# Side-chain swaps in a minibinder for ribosomal protein bS16

The target is small ribosomal subunit protein bS16 from Planctomycetota.

Target sequence: MVRIRLQRQGRRNAPFYRLNAIDQRTRRDGRVIEALGWFNPLEKDAEKQLSLNGERIQYWLSVGAQPTETVRDMLGRAELLPAKMKEQWEADRKHARDVVEQKKAAAEAEAAAAAAGEGEKAQG

Starting minibinder: DEEEEEEEEAFKAILELIKFLKRLIEERLLKSEEAFIRAYYIMSELYNFLDYLAEVSKQKEKVEELLDYLDDVEEKFLKEYLEFKEENQ

Predicted structure:
């Protein structure tokens, strides 16, 4: 099985990532089948931050390669996902936003209760 | 084996730091570009230290487990950072 994964280039520096098609081995530095691009999260110039080989990425997706969750997000934002995968990606994003809103509301309710000065005491 | 016991304490401390980073990310507590960059550098130093331990420790499987866990946290970090940048363009 082929996966599409971001792989950290060099661990000693604050480096960037290469986007690779890789063999589905358990090793973290698995054998690269094809380089598909790169991503430098620290780059402030958007034109220099991300490079994607769309044609090769779409080929690998068409033959069943599985992107990681982060790669799927990147490819969705770049409009490179096949229709079925895009639909699932959009549904997952909506669900994740709903969960965040629920947690925010719960945290605000808890903070409001704490601000009200209610003390809880063991019996008595 | 005192070296092994000291390593276990270090592994425990490293795991707790990774869990702390995970919580910051999942609860969306990183609120600025600078906060994300600093968290990224902390993860980079954890990778550097774990790479060193993978070279010198007899407990290599434990070190690999910590690296695998840190990989998972890094995936979540990158996802959140990309969302942050999109929201704050």
């Amino acid at each position: 099985m082929v996966r599409i994964r971001l792989q950290r280039q060099g661990r000693r520096n604050a480096p960037f990532y290469r986007l690779n098609a890789i063999d589905q081995r358990t090793r973290r530095d698995g054998r690269v089948i094809e380089a598909l691009g790169w991503f430098n999260p620290l780059e402030k110039d958007a034109e220099k931050q991300l490079s994607l080989n769309g044609e090769r990425i779409q080929y690998w997706l068409s033959v069943g390669a599985q992107p990681t969750e982060t790669v799927r997000d990147m490819l969705g934002r770049a409009e490179l996902l096949p229709a079925k995968m895009k639909e699932q990606w959009e549904a997952d994003r909506k669900h994740a936003r709903d969960v965040v809103e629920q947690k925010k509301a719960a945290a605000e309710a808890e903070a409001a209760a704490a601000a009200a000065g209610e003390g809880e005491k063991a019996q008595g | 084996d005192e070296e092994e016991e000291e390593e276990e304490e270090a592994f425990k401390a490293i795991l707790e730091l990774i869990k702390f980073l995970k919580r910051l990310i999942e609860e969306r507590l990183l609120k600025s570009e600078e906060a994300f960059i600093r968290a990224y550098y902390i993860m980079s130093e954890l990778y550097n230290f774990l790479d060193y331990l993978a070279e010198v420790s007899k407990q290599k499987e434990k070190v690999e487990e910590l690296l695998d866990y840190l990989d998972d946290v890094e995936e979540k970090f990158l996802k959140e950072y990309l969302e942050f940048k999109e929201e704050n363009q």

All structures and outcomes here are computed rather than measured, and real binding may differ.

## Trial 1: E75->R

The swap reverses a charge on binder helix 3. The starting design has no reliable placement on the target, so E75 has no assignable partners. The ranking is essentially unchanged, and the start remains the baseline. With arginine, the placement is still uncertain.

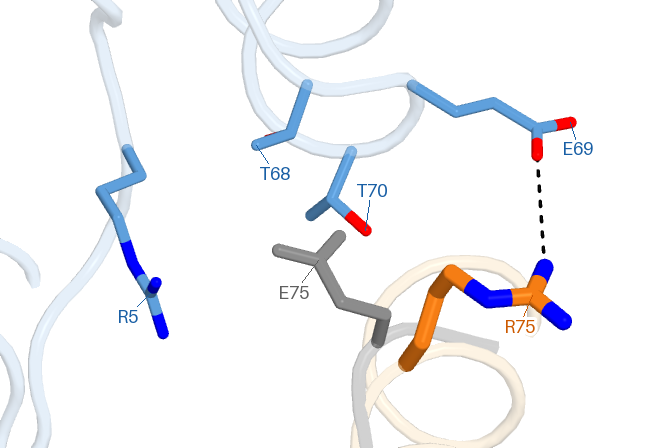
E75->R near target R5, T68, E69 and T70, with the old side chain gray, the new one orange and target residues blue. In every panel, a dashed line is a polar contact in that particular model; the text counts only contacts that most of the models share.

## Trial 2: L67->Q

Binder L67, also on helix 3 and without defined partners, becomes a polar glutamine. The prediction comes out about level, and leucine stays. Glutamine rests against target R28, but this contact brings no evident advantage.

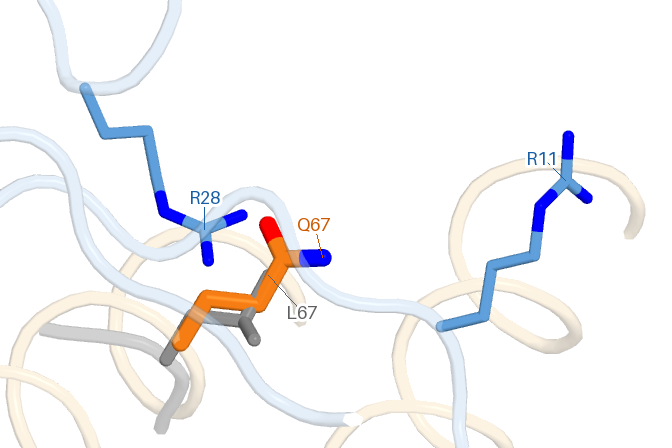
L67->Q beside target R11 and R28.

## Trial 3: K79->I

Isoleucine replaces binder K79, another helix 3 residue whose contacts cannot be assigned. The predicted effect is positive, and this design becomes the baseline. I79 lies against target E69, T70 and D73. Although lysine might seem the natural partner for two acids, a compact, branched hydrocarbon probably fits the surface of this target helix better.

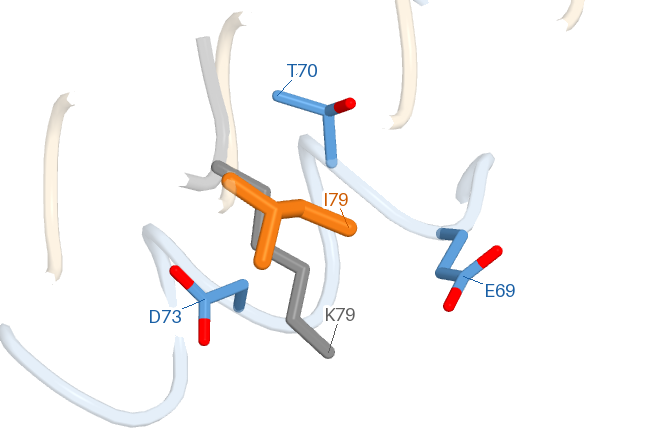
K79->I with target E69, T70 and D73.

## Trial 4: L82->F

On helix 3, binder L82 touches target F39 and R77 and is swapped for phenylalanine. The modelled interface improves, and the swap is kept.

F82 retains both partners, reaches target M74 and forms a backbone hydrogen bond to R77. The ring probably fills this partly hydrophobic site more completely. Elsewhere, binder Y40 gains a hydrogen bond to the backbone of target P15, while binder D51 loses its salt bridge with target R11.

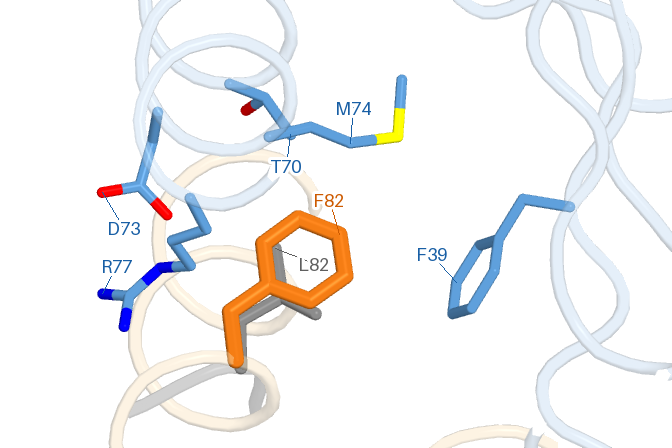
L82->F among target F39, T70, D73, M74 and R77.

## Trial 5: L78->M

Binder L78, seated on helix 3 against target Y17 and T70, becomes methionine. The variant ranks worse and is set aside. Methionine keeps these partners and adds target L6, but binder Y40 loses its hydrogen bond, and binder E83 approaches the like charge of target D73. The longer, more flexible chain may gain its reach by disturbing the surrounding fit.

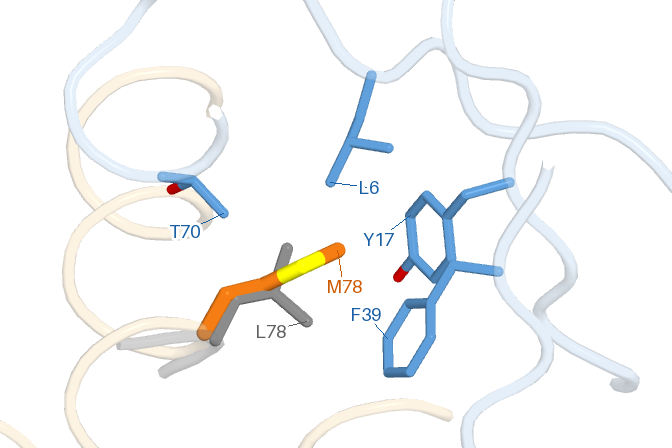
L78->M with target L6, Y17, F39 and T70.

## Trial 6: E45->R

On helix 2, binder E45 forms a salt bridge with target R12, and the swap reverses its charge. The design is comparable by the score, so the baseline stands. Arginine finds no lasting partner. Binder N48 gains a hydrogen bond to the backbone of target R11 while binder Y81 loses one to target P41, so gains and losses may cancel.

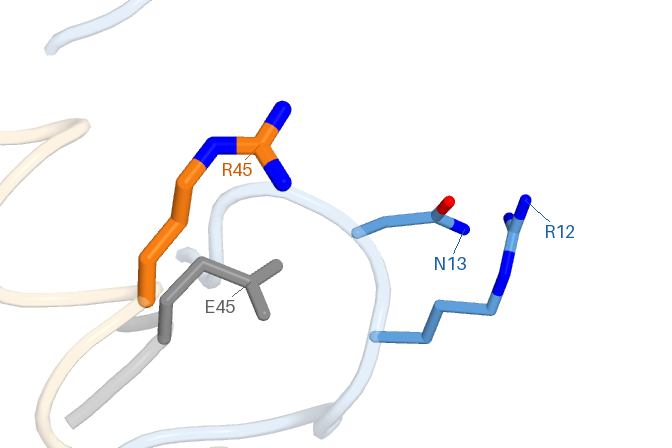
E45->R near target R12 and N13.

## Trial 7: E45->S

The same binder glutamate, paired with target R12, now becomes a small, neutral serine. The predicted effect is negligible, and E45 is retained. Serine makes no persistent contact and nothing compensates elsewhere, which suggests that the salt bridge contributes little.

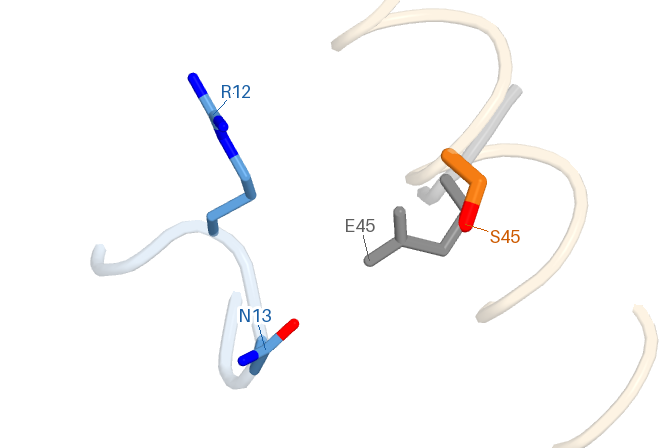
E45->S near target R12 and N13.

## Trial 8: F82->W

Tryptophan replaces binder F82, which contacts target F39, M74 and R77. It comes out behind in the prediction, and phenylalanine stays.

The larger ring also touches target T70 and D73, but the backbone hydrogen bond to R77 disappears. So do the hydrogen bond from binder Y40 and a salt bridge between binder D68 and target R27. Leucine, phenylalanine and tryptophan together suggest a size optimum, beyond which bulk displaces other interactions.

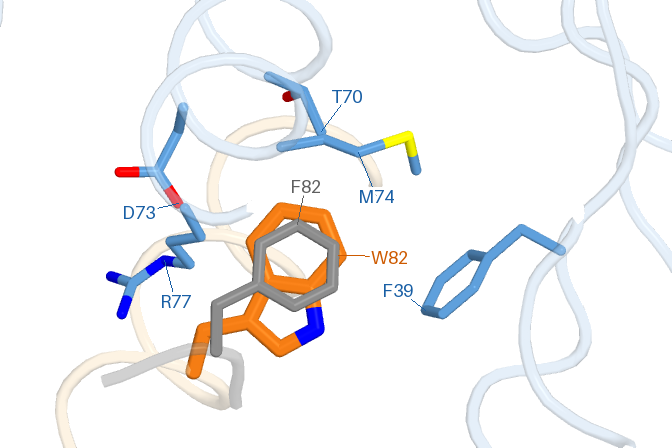
F82->W among target F39, T70, D73, M74 and R77.

## Trial 9: E33->R

Binder E33 on helix 2, which has no consistent target partner, becomes arginine. The result is superior by the score and is carried forward. R33 hydrogen bonds to the backbone of target L42 and lies along target K44. The likely advantage is that arginine can reach a backbone carbonyl and donate a hydrogen bond, which glutamate cannot do.

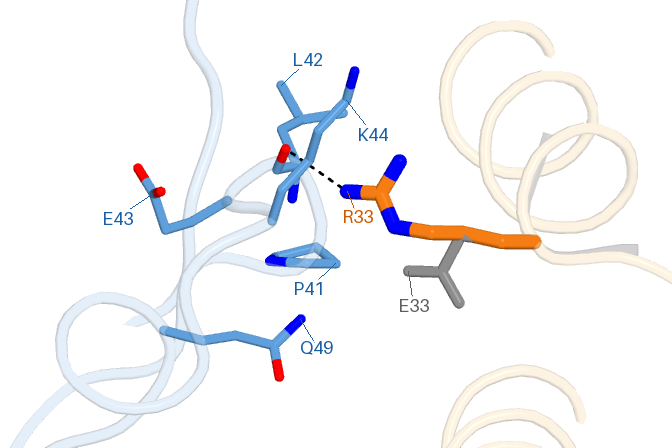
E33->R beside target P41, L42, E43, K44 and Q49.

## Trial 10: Y40->F

Binder Y40 on helix 2 touches target P15, Y17, P41 and L42 and hydrogen bonds to the P15 backbone. The swap removes its hydroxyl. This design ranks better and becomes the baseline.

F40 keeps target P15, Y17 and P41, giving up L42 and the hydrogen bond. Binder Y41 now meets target P15, and binder Y81 hydrogen bonds to target Q49. In this largely nonpolar site, the hydroxyl may constrain the ring or cost more to strip of water than its bond repays.

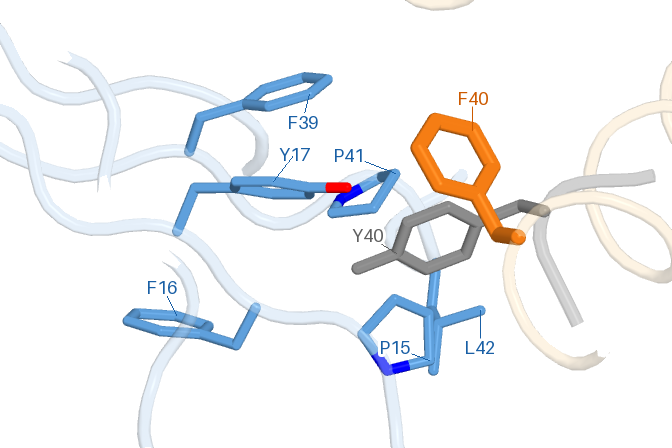
Y40->F among target P15, F16, Y17, F39, P41 and L42.

## Trial 11: K85->L

Leucine replaces binder K85 on helix 3, which touches and hydrogen bonds to target Q49. The variant comes out ahead in the prediction and is adopted. L85 settles against target F39, plausibly extending the hydrophobic cluster around that ring. Binder Q89 takes over hydrogen bonding to Q49 as Y81 lets go, and binder S44 gains a hydrogen bond to target R8.

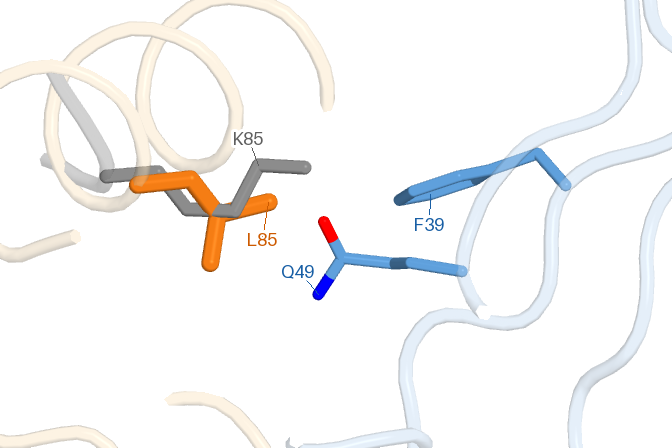
K85->L with target F39 and Q49.

## Trial 12: E45->S

Serine is tried again at binder E45, which in the present baseline only grazes target N13. The ranking hardly moves, and the swap is not kept. Serine again has no stable partner, consistent with a peripheral position.

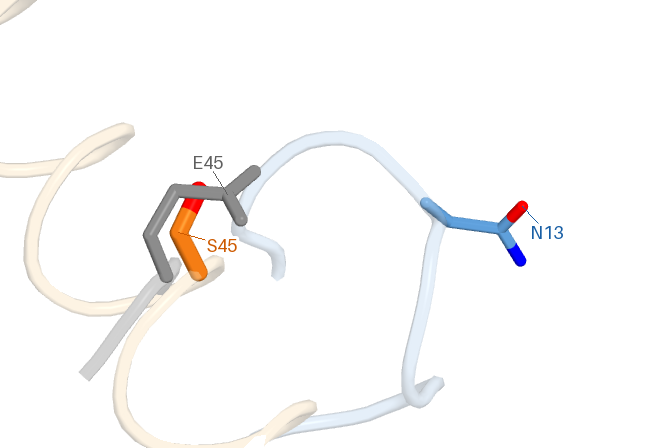
E45->S beside target N13.

## Trial 13: R28->F

The binder's own R28, a loop residue in marginal contact with target V100, becomes phenylalanine. The predicted effect is neutral, leaving the baseline in place. The ring leans on target V100 and K103, and binder E74 gains packing against target R8. The loop contacts may be too exposed to add much.

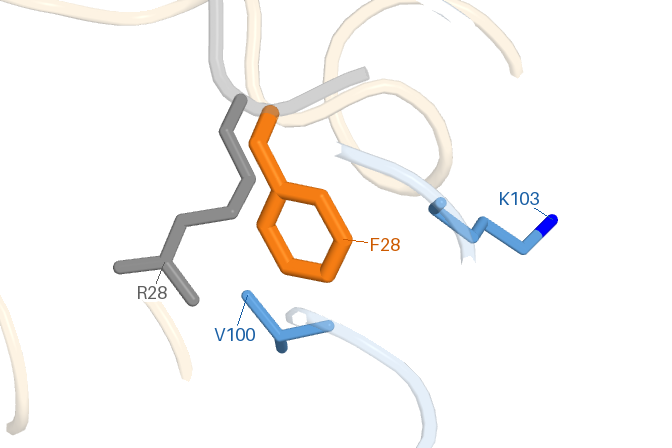
Binder R28->F with target V100 and K103.

## Trial 14: N48->Y

Binder N48 on helix 2 rests against target R12 and is swapped for tyrosine. The two designs rank about equally, so asparagine remains. Tyrosine also lies against R12, and binder E45 regains its salt bridge there, but binder S44 loses its hydrogen bond to target R8. These changes may offset each other.

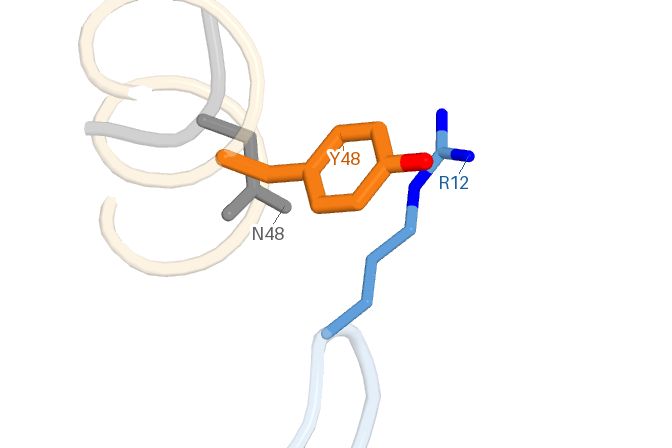
N48->Y beside target R12.

## Trial 15: L67->H

Histidine replaces binder L67, which now sits against target R28. The modelled interface is about as good as before, and leucine is retained. Histidine holds no steady contact, binder D71 loses its salt bridge with target R28, and binder S44 meets target N13. As in the glutamine trial, the side chain at position 67 seems to matter little.

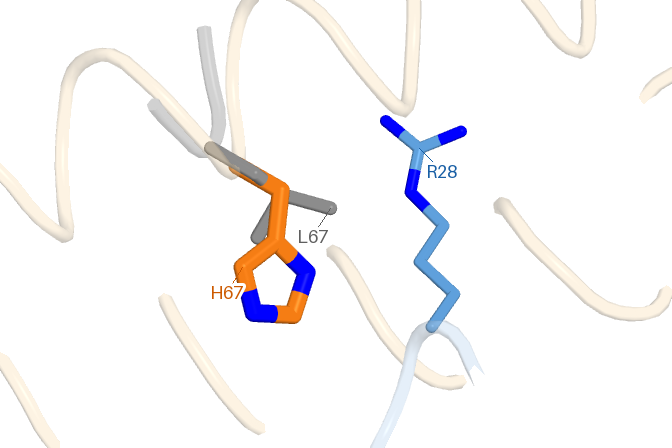
L67->H beside target R28.

## Trial 16: E74->N

Binder E74 on helix 3 forms a salt bridge with target R8 and both touches and hydrogen bonds to target Y17. It becomes the shorter, uncharged asparagine. The modelled interface deteriorates, and the swap is dropped. Only the hydrogen bond to Y17 survives, suggesting that glutamate's charge and reach are useful here, although this trial cannot separate the two.

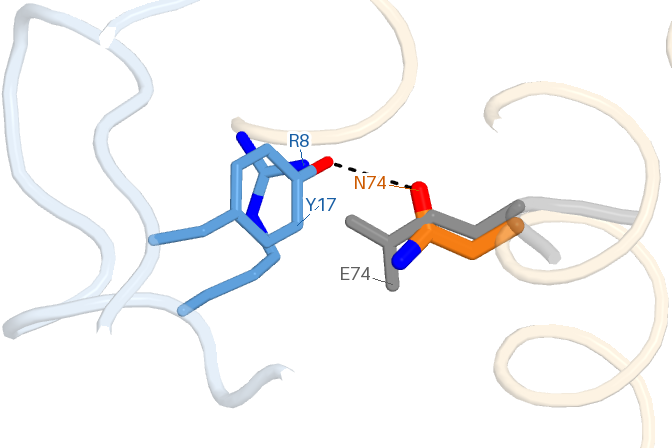
E74->N with target R8 and Y17.

## Trial 17: L85->R

Arginine replaces binder L85, the neighbor of target F39. The variant is inferior by the score, so leucine stays. Like the earlier lysine, arginine hydrogen bonds to target Q49 instead of covering F39. Binder Y81 also loses its hold on target P41, and binder F82 parts from target T70. Both basic residues trail leucine, which points to a preference for nonpolar packing.

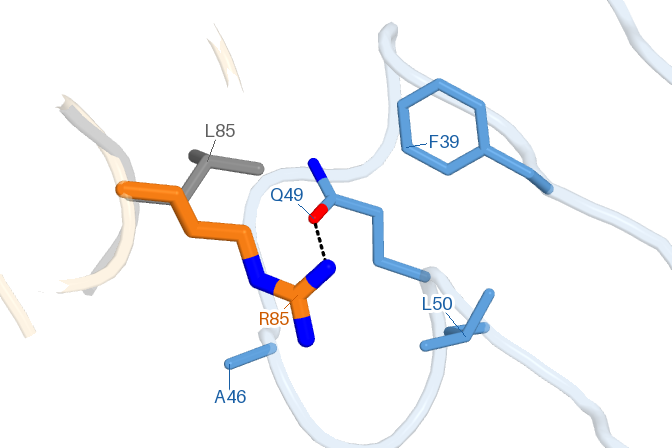
L85->R among target F39, A46, Q49 and L50.

## What the target wants from a binder

The best design carries E33->R/Y40->F/K79->I/L82->F/K85->L. It ranks far better than the start, and its interface is predicted with confidence.

Final sequence: DEEEEEEEEAFKAILELIKFLKRLIEERLLKSREAFIRAFYIMSELYNFLDYLAEVSKQKEKVEELLDYLDDVEEKFLIEYFEFLEENQ

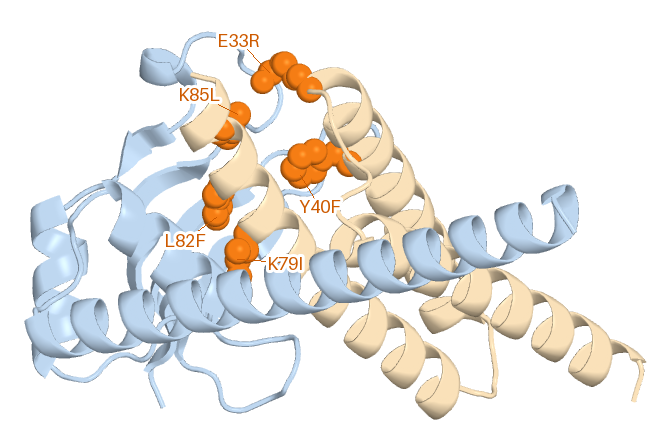
The final complex, with the target pale blue, the binder pale orange and side chains that differ from the start as orange spheres.

The predictions favor a closely fitted nonpolar face across binder helices 2 and 3. Phenylalanine at 40 meets target P15, Y17 and P41, leucine at 78 covers target Y17 and T70, and isoleucine at 79 lies along the target helix at E69, T70 and D73. Phenylalanine at 82 and leucine at 85 join binder Y81 around target F39.

Around this face, they favor polar side chains with sufficient reach: arginine at 33 for the backbone of target L42 and E43, and glutamate at 74 for target R8 and Y17. Binder D68 and D71 also pair with target R28, and binder E83 and E86 with target R77 and R93, although no swap tests these acids directly. Binder positions 28, 45, 48 and 67 tolerate the alternatives tried.

The predictions disfavor methionine at 78, tryptophan at 82, a ring hydroxyl at 40, asparagine at 74 and long basic side chains at 79 or 85. Touching more of the target is not enough: the favored side chain appears to be the one that fits its site while preserving the useful interactions around it.